# Fitting a nanobody to the helix and strand face of a DUF4429 domain

The chemical problem at this site is that oily and polar groups lie side by side. A helix presents charged and hydrogen-bonding side chains among small hydrophobic ones, while neighbouring strands offer leucine, phenylalanine and exposed backbone. A binder has to cover the greasy parts without leaving buried polar groups unpaired.

The target is a DUF4429 domain-containing protein, possibly just one domain of it, and the binder is a nanobody. All structures and binding effects here come from computation, not measurement.

Target sequence: MASATDLFLSGDHEHAKQLVHAALIAQGFEVSLTPTRGFHARRGSQALTVLFGGLAGGKFQITFLIEFMVTEQGLLVARISRNMTGGALKGGAIGAVKTSNAFDETVARLQETLMRDGAFVSRLDHQ

Starting nanobody: QVQLQESGGGLVQAGGSLRLSCAASGNISSILVLGWYRQAPGKEREFVAAITRDGSTNYADSVKGRFTISRDNAKNTVYLQMNSLKPEDTAVYYCASSYGRYWGQGTQVTVSS

Structure prediction before any mutation:
């Protein structure tokens, strides 16, 4: 399973960053708008607990970091990585699986949105 | 360039309501997300609510059920309807574009007990 994913994006960089932000909002994330660092996206654990239903109690928080960089060719890269604070460690193997599944779903939905808008070029998974 | 101008702040008693407005001007066709942030004295600026151009919304847990964000695309204006106000909602409220590139100058909301 990937620890981070790079999405390579075409078109105007500011527009592409806004597409990423809007897609995260549409998925239910609270996004911290730190212009020099990209996005810090957090989603409430109550909704995630319902989604995975019947698993061990406690709140699950999913937090992702989105960093932007530019290739030598001028393509914008959105790097999405997991923030492994709290939830995965407290949940043990089950918490780790839930966090990995949520990451994969988030990336897949983000990629689909970017493809629909014509901004997606390619994807690279790390680890 | 984009200019954001807030209005509608003021003094209100706990339990009351206010409606904030954020008028956007300039190259506004490029803005996909508008939001509200607030900063109380001595605290960090915090997220309140955001709305996308297609109408998707998100709220901080502290305001869910009490605040409603909406957008009038014809007027290029975003609103924050604040109901059941608490003293803890006292802050300067800022309108901002996606990832904080453009900020308004802020409007003061004071909720007295």
């Amino acid at each position: 399973m990937a620890s981070a994913t790079d999405l390579f994006l075409s078109g105007d960089h500011e527009h592409a960053k806004q597409l990423v932000h809007a897609a995260l909002i549409a998925q239910g994330f609270e996004v911290s708008l730190t212009p020099t660092r990209g996005f810090h996206a957090r989603r409430g654990s109550q909704a995630l607990t319902v989604l995975f239903g019947g698993l061990a109690g406690g709140k699950f928080q999913i937090t992702f970091l989105i960093e932007f960089m530019v290739t030598e060719q001028g393509l914008l890269v959105a790097r999405i990585s997991r923030n492994m604070t709290g939830g995965a460690l407290k949940g043990g193997a089950i918490g780790a699986v839930k966090t990995s599944n949520a990451f994969d779903e988030t990336v897949a939905r983000l990629q689909e949105t970017l493809m629909r808008d014509g901004a997606f070029v390619s994807r690279l998974d790390h680890q | 360039q984009v200019q954001l101008q807030e209005s509608g702040g003021g003094l209100v008693q706990a339990g009351g309501s206010l409606r904030l407005s954020c008028a956007a001007s300039g190259n506004i066709s490029s803005i996909l997300v508008l939001g509200w942030y607030r900063q109380a004295p001595g605290k960090e600026r915090e997220f309140v609510a955001a709305i996308t151009r297609d109408g998707s919304t998100n709220y901080a847990d502290s305001v869910k059920g009490r605040f409603t964000i909406s957008r009038d695309n014809a007027k290029n204006t975003v609103y924050l309807q604040m109901n059941s106000l608490k003293p803890e909602d006292t802050a300067v409220y800022y309108c901002a574009s996606s990832y904080g590139r453009y900020w308004g100058q802020g409007t003061q909301v004071t909720v007295s007990s």

Numbering runs sequentially along each chain, not by an antibody scheme. Replacements are always in the binder, and the residues they contact belong to the target. Each step is compared with the current lead, initially the starting nanobody.

## 1. A50V and T57K

Binder A50 and T57, both in CDR2, only graze I25 on the target helix. With the two replaced, computed binding is essentially unchanged, and neither is kept.

V50 now rests against I25, while K57 stays marginal. The binder's framework loses contacts with target E30, which may offset the added hydrophobic contact.

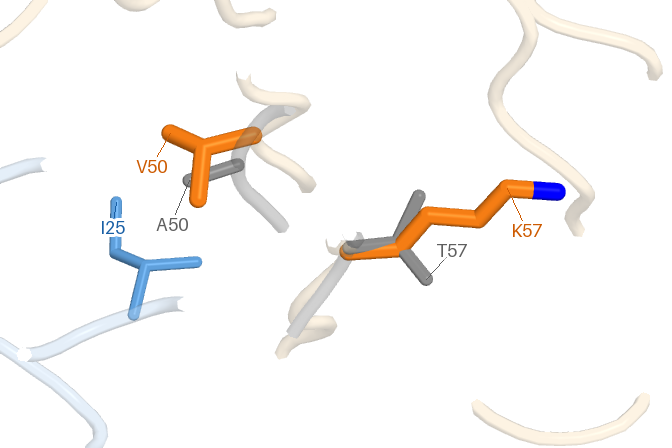
A50V and T57K beside target I25, with old side chains gray, new ones orange and target residues blue. Dashes in these pictures mark polar contacts in a single prediction; a bond that most other predictions lack is treated as absent in the text.

## 2. Y59S and Y99W

In CDR2, Y59 hardly reaches target E30. In CDR3, Y99 hydrogen-bonds to E14 and lies against E14, K17 and F39. Computed binding holds level, so the lead stays.

S59 remains peripheral. W99 gives up E14 and lies against K17, R37 and F39, apparently an even trade.

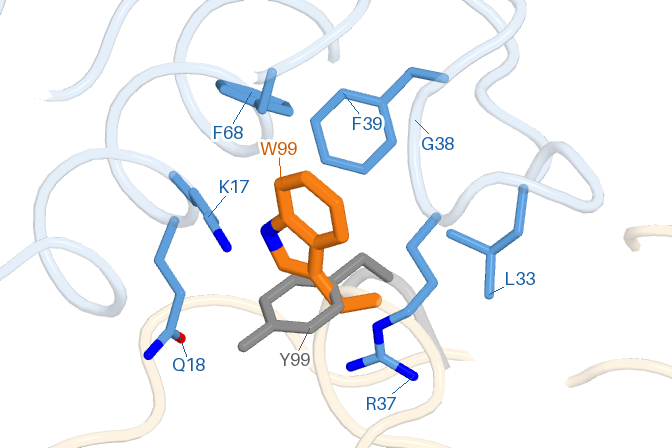
Y99W among target K17, Q18, L33, R37 and F39.

## 3. Y99L

This step removes the binder tyrosine's ring and the hydroxyl, at a position that touches E14, K17 and F39. Again computed binding barely moves, and the replacement is dropped.

L99 settles against target L33 and F39. Hydrophobic contact seems able to stand in for the E14 hydrogen bond, and an aromatic ring is not required here.

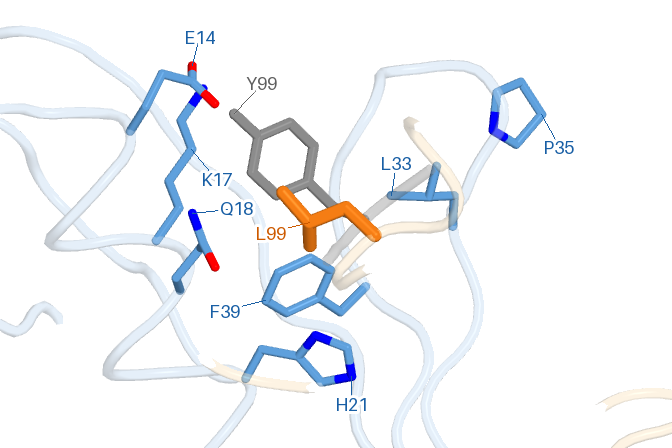
Y99L near target E14, K17, L33 and F39.

## 4. N58S and Y99R

Binder N58, in CDR2, hydrogen-bonds to the backbone of target G28 and F29, while Y99 sits by E14, K17 and F39. Computed binding goes down sharply, and the lead is unchanged.

The variant has no reliable pose, so its contacts cannot be read. Arginine might pair with E14, but it would also bring positive charge near K17. Either replacement could be responsible.

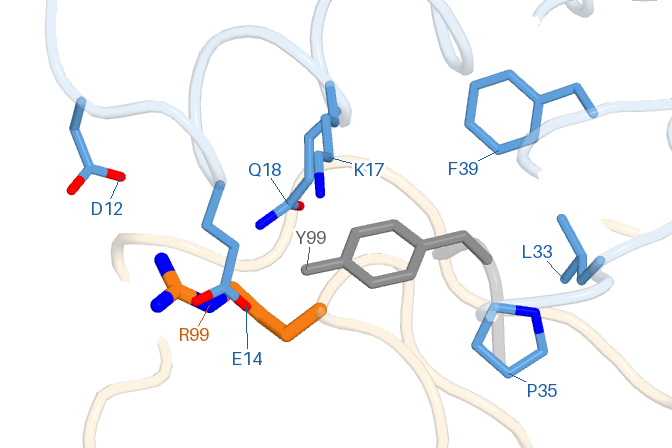
Y99R laid onto the earlier design's pose, near target E14, K17, L33 and F39.

## 5. L32W and T52L

In CDR1, L32 leans on target Q18 and L19, and its backbone hydrogen-bonds to Q18. In CDR2, T52 covers A22 and I25. Enlarging both sends computed binding far down, and the pair is discarded.

No trustworthy pose emerges. Both original residues already touch the helix, so crowding is plausible, though unconfirmed.

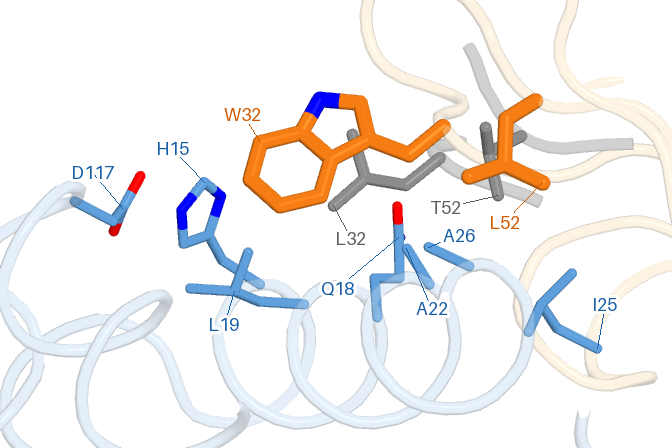
L32W and T52L along target Q18, L19, A22 and I25.

## 6. S56Y and G100F

Binder S56, in CDR2, touches target A26, and G100, in CDR3, only brushes L33. Computed binding goes up by a large margin, and this design becomes the current lead.

Y56 still touches just A26. F100 spreads across H21, V31, S32 and L33, bridging helix and strand where glycine had no side chain to offer. Binder A50 gains contact with I25, and S98 takes over hydrogen bonding to Q18 from the CDR1 backbone. Burial of the phenyl ring is the likeliest source of the gain, although the two replacements are not separated.

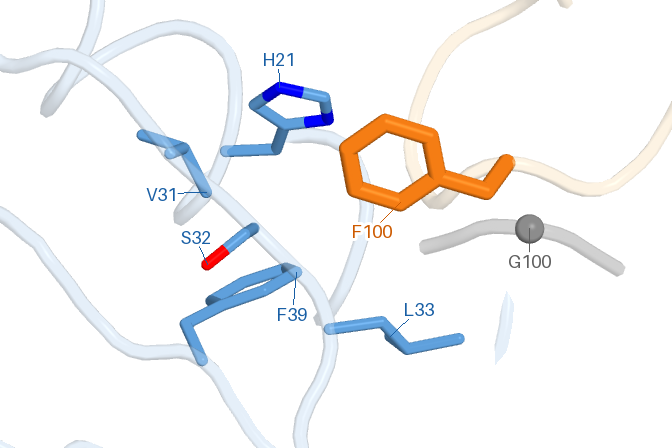
G100F with target H21, V31, S32, L33 and F39.

## 7. S98Y and Y99D

In the new lead, CDR3 residue S98 touches and hydrogen-bonds to target Q18. Y99 lies against K17, L33, R37 and F39, with backbone hydrogen bonds to H21 and R37. Computed binding goes down, and neither replacement is carried forward.

Y98 turns toward H21, L33 and F39, and binder F100 loses H21, suggesting that the rings compete for space. D99 forms a salt bridge with R37 but also sits near the like charge of E14, which may cancel the benefit.

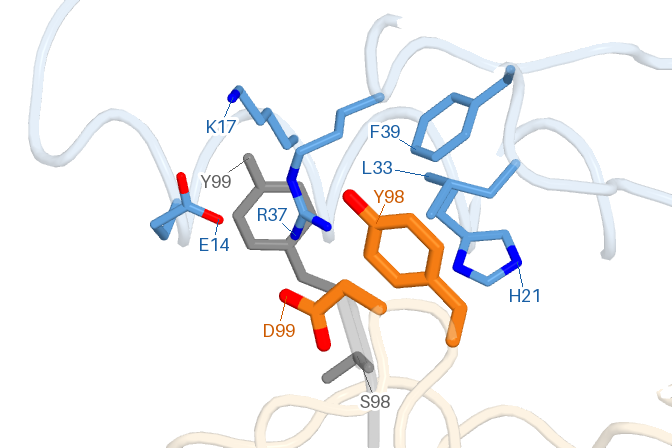
S98Y and Y99D near target E14, H21, L33, R37 and F39, with the old binder laid onto the new pose.

## 8. Y99T

A small hydroxyl-bearing residue replaces the binder tyrosine that covers K17, L33, R37 and F39. Computed binding goes up, and T99 joins Y56 and F100 in the current lead.

T99 hydrogen-bonds to E14, nestles against E14, K17, Q18 and F39, and keeps the backbone bonds to H21 and R37. In the binder's framework, Y37 gains a hydrogen bond to the backbone of target V31, and F47 reaches I25. With F100 alongside, a compact neutral residue probably lets the whole face seat more closely.

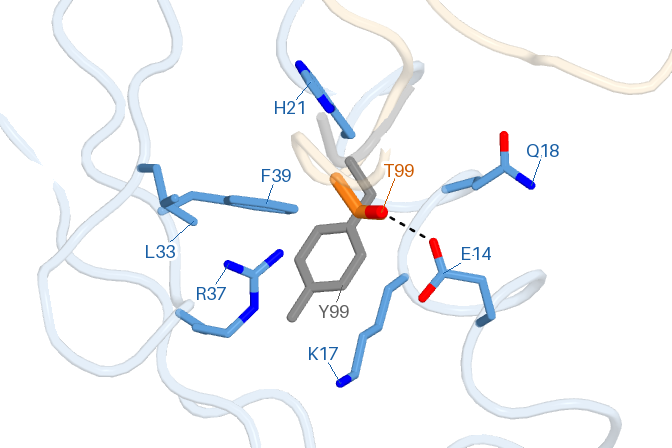
Y99T among target E14, K17, Q18, H21, R37 and F39.

## 9. S98P

Binder S98 now hydrogen-bonds to Q18 and touches both Q18 and H21. Proline takes computed binding steeply down and is not kept.

P98 contacts L33 instead, and binder T99 loses its packing on E14 and its backbone bond to H21. Proline lacks the hydroxyl and constrains the backbone, so it likely disturbs its neighbour too.

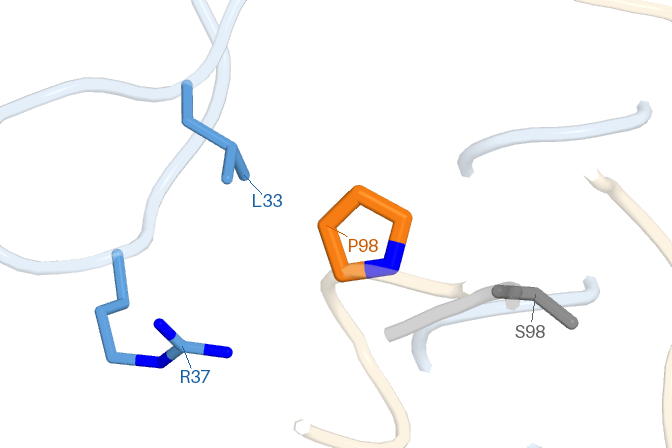
S98P near target L33 and R37, with the old binder laid onto the new pose.

## 10. V33T and N58S

In CDR1, V33 rests on target H21 and A22. Binder N58 touches G28 and bonds to the G28 and F29 backbone. The result is a drop in computed binding, so the lead stands.

S58 preserves those hydrogen bonds and adds contact with I25, whereas T33 loses A22. Swapping a methyl for a hydroxyl against the helix is the more suspect change, though it is not isolated.

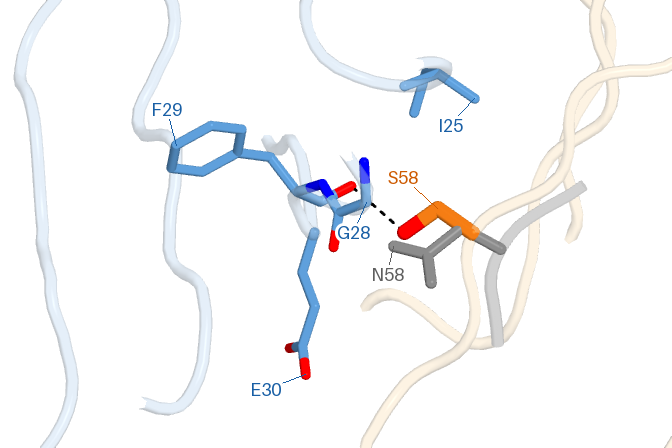
N58S beside target I25, G28, F29 and E30.

## 11. V33F

The binder valine over H21 and A22 becomes a much larger hydrophobic residue. Computed binding goes down, and valine stays.

F33 keeps both contacts and adds I25, but binder Y37 loses its bond to target V31, and S98 loses H21. The ring may wedge the surfaces apart, costing more elsewhere than it gains locally.

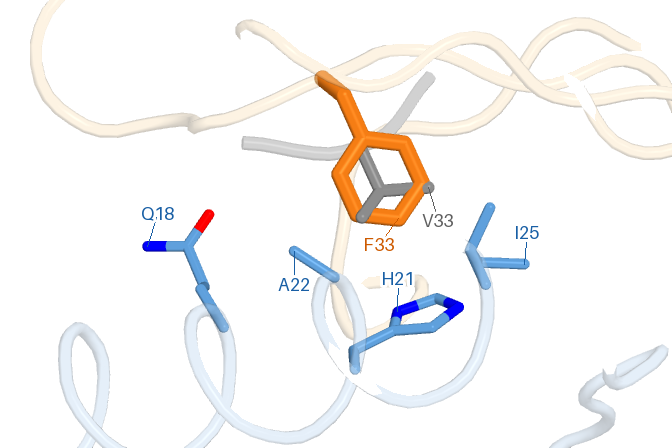
V33F against target Q18, H21, A22 and I25.

## 12. Y56S and T99Y

Both binder positions return to their starting residues, giving up the tyrosine on A26 and the threonine that bonds to E14. Computed binding falls, and the lead keeps Y56 and T99.

S56 still touches A26. Y99 reaches more widely, out to F68, but makes no hydrogen bond to E14, and the contacts that binder L32, Y37 and F47 gained in step 8 disappear. That reversal points toward position 99, without excluding a cost at 56.

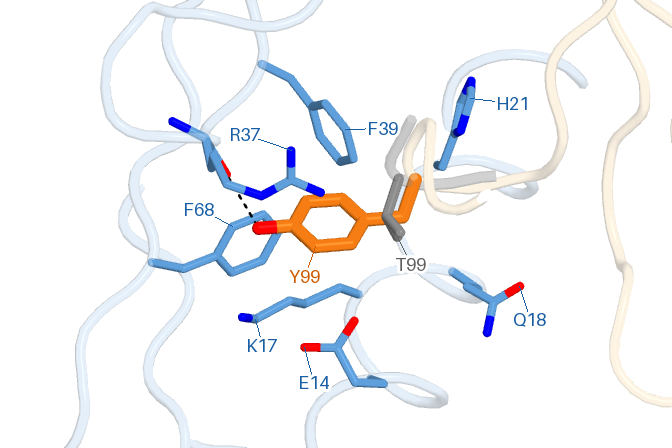
T99Y among target E14, K17, Q18, H21, R37, F39 and F68.

## 13. L32N

Binder L32 covers Q18 and L19 with its side chain and bonds to Q18 through its backbone. With asparagine, computed binding goes down, so leucine remains.

N32 keeps the backbone bond but loses the packing. A polar amide seems a poor substitute for leucine's hydrocarbon surface.

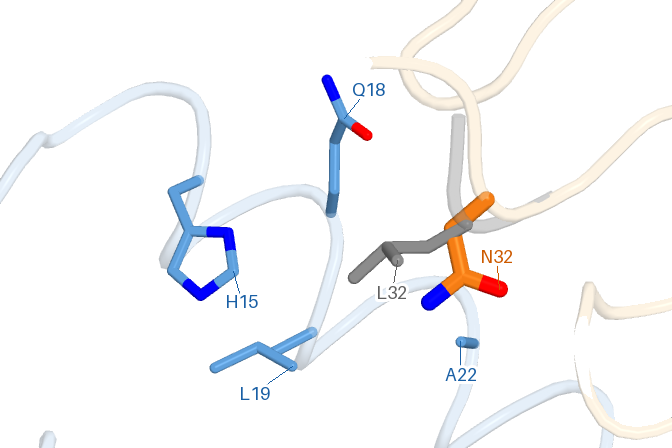
L32N near target H15, Q18, L19 and A22.

## 14. Y56W and F100V

Binder Y56 touches A26. F100 spans H21, V31, S32, L33 and F39, and its backbone bonds to R37. Computed binding drops a long way, leaving the lead in place.

The pose is too uncertain to interpret. Valine is probably too short to fill the ring's space, but this step alone cannot clear the tryptophan.

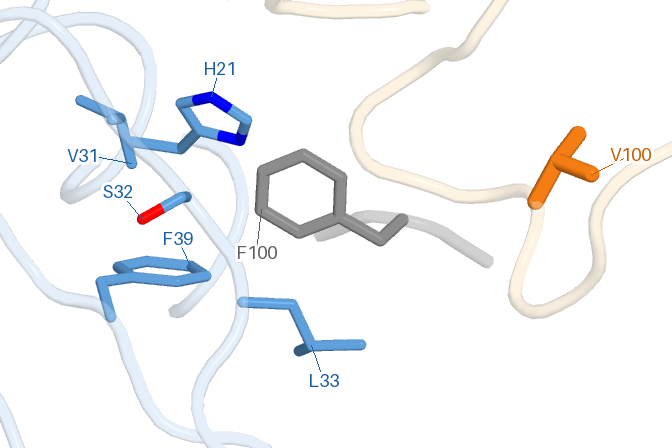
F100V laid onto the earlier design's pose, with target H21, V31, S32, L33 and F39.

## 15. I31V and L32V

These replacements shorten adjacent CDR1 residues: I31, which skims Q18, and L32, which sits on Q18 and L19. Computed binding goes down heavily, and both are set aside.

The valines keep the same partners, although binder F47 loses I25 and S98 loses its bond to Q18. The loop may shift, but the contacts do not explain so large a fall.

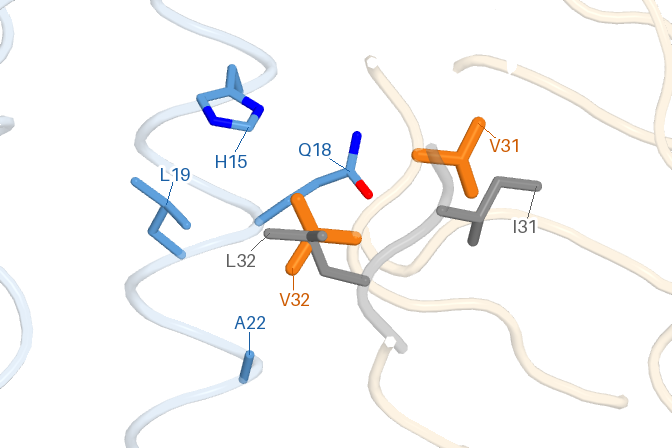
I31V and L32V near target H15, Q18, L19 and A22.

## 16. Y56F and F100Y

A hydroxyl is removed from the binder ring on A26 and added to the ring between H21 and the strands. Down goes computed binding, by a wide margin, and the lead is retained.

There is no dependable pose. Burying an unpaired hydroxyl at position 100 would be costly, but that is an inference, and Y56F may contribute.

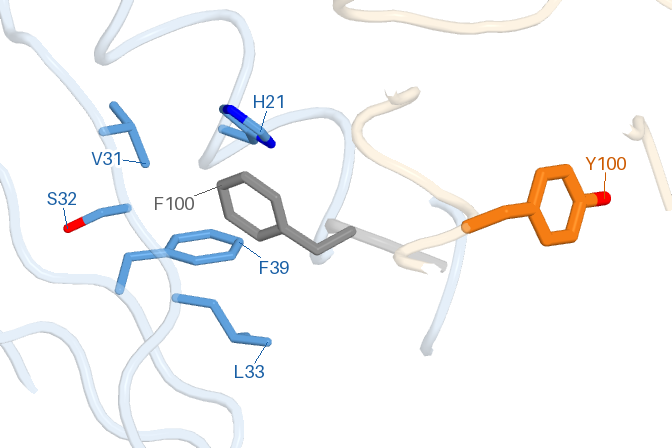
F100Y laid onto the earlier design's pose, with target H21, V31, S32, L33 and F39.

## 17. S98I

A branched hydrophobic residue replaces the binder serine that bonds to Q18 and touches H21. Computed binding goes far down, so serine stays.

I98 contacts H21 and L33 and abandons Q18. Binder Y37 loses its bond to target V31, while F47 and A50 lose I25. Like tyrosine and proline, isoleucine ends up against L33, suggesting that this position needs a small polar residue to hold the loop in register.

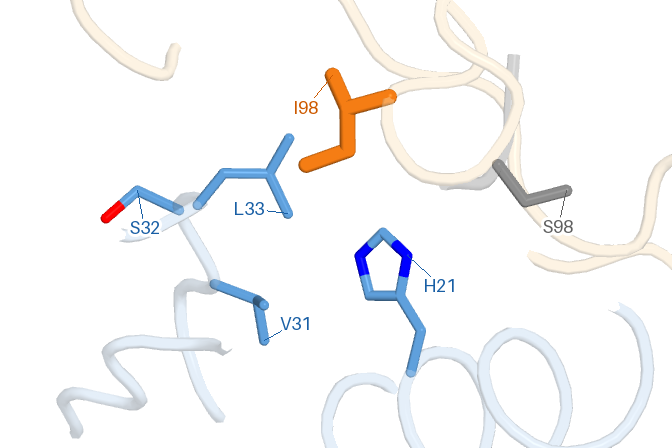
S98I near target H21, V31, S32 and L33, with the old binder laid onto the new pose.

## 18. Y56W

The binder ring on target A26 is enlarged, this time alone. Computed binding stays about where it was, and Y56 remains.

W56 touches the same alanine and nothing new. This tolerance makes F100V the probable cause of the loss in step 14.

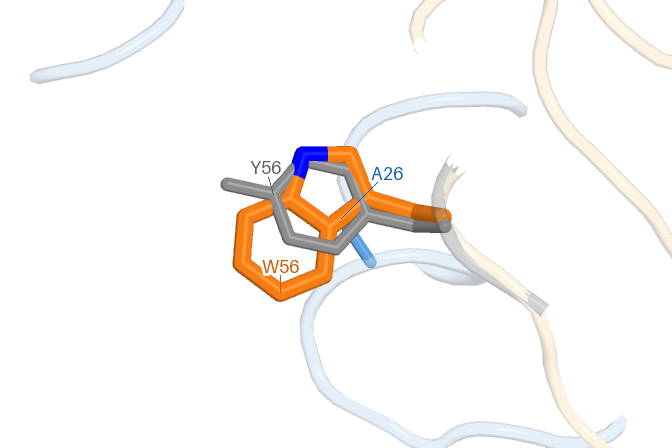
Y56W beside target A26.

## 19. S30A and F100L

In CDR1, S30 scarcely meets Q18, while F100 covers H21, V31, S32, L33 and F39. Computed binding goes down markedly, and neither replacement is kept.

A30 gains a backbone bond to Q18. L100 retains H21, S32 and L33 but loses V31, F39 and the backbone bond to R37. Leucine probably cannot match the ring's reach, though S30A is not tested separately.

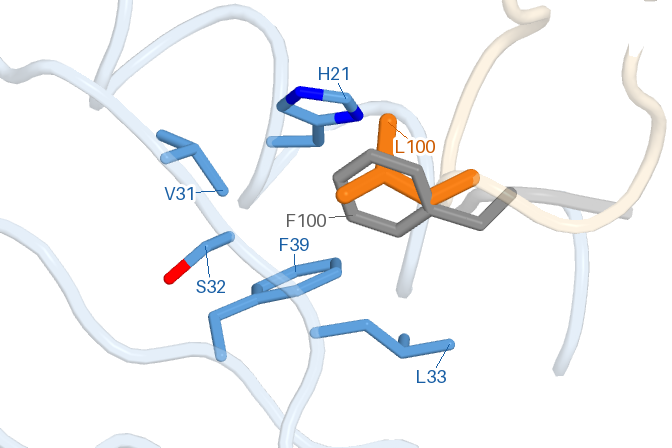
F100L with target H21, V31, S32, L33 and F39.

## The resulting design

The best design overall is the lead from step 8, carrying S56Y, Y99T and G100F. Its computed binding is far above that of the starting nanobody, and its interface is predicted with confidence.

Final nanobody: QVQLQESGGGLVQAGGSLRLSCAASGNISSILVLGWYRQAPGKEREFVAAITRDGYTNYADSVKGRFTISRDNAKNTVYLQMNSLKPEDTAVYYCASSTFRYWGQGTQVTVSS

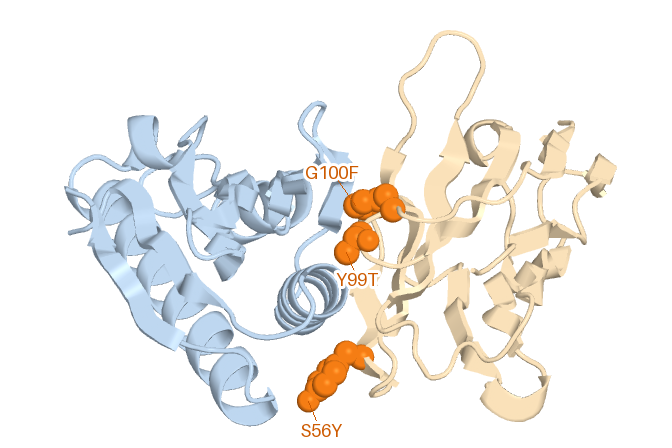
The whole final complex, with the target pale blue, the binder pale orange and side chains that differ from the start as orange spheres.

## What this target wants

The predictions favor a CDR3 with a small polar residue at 98, a compact hydroxyl at 99 and a phenyl ring at 100. Serine bonds to target Q18, threonine bonds to E14, and phenylalanine lies across H21, V31, S32, L33 and F39. Every variant that replaces this phenylalanine fares far worse, though each carries a second replacement.

Along the helix, they favor moderately sized hydrophobic residues: binder L32 on Q18 and L19, and V33 on H21 and A22. Binder T52, N58, Y37 and F47 complete the interface through packing and bonds to the target's backbone. Position 56 accepts tyrosine or tryptophan.

They disfavor proline or bulk at 98, a polar residue at 32 and a ring at 33. Less certainly, they argue against charge at 99 and against smaller or hydroxylated side chains at 100. Extra local contact does not help predicted binding here when it unseats the rest of the face.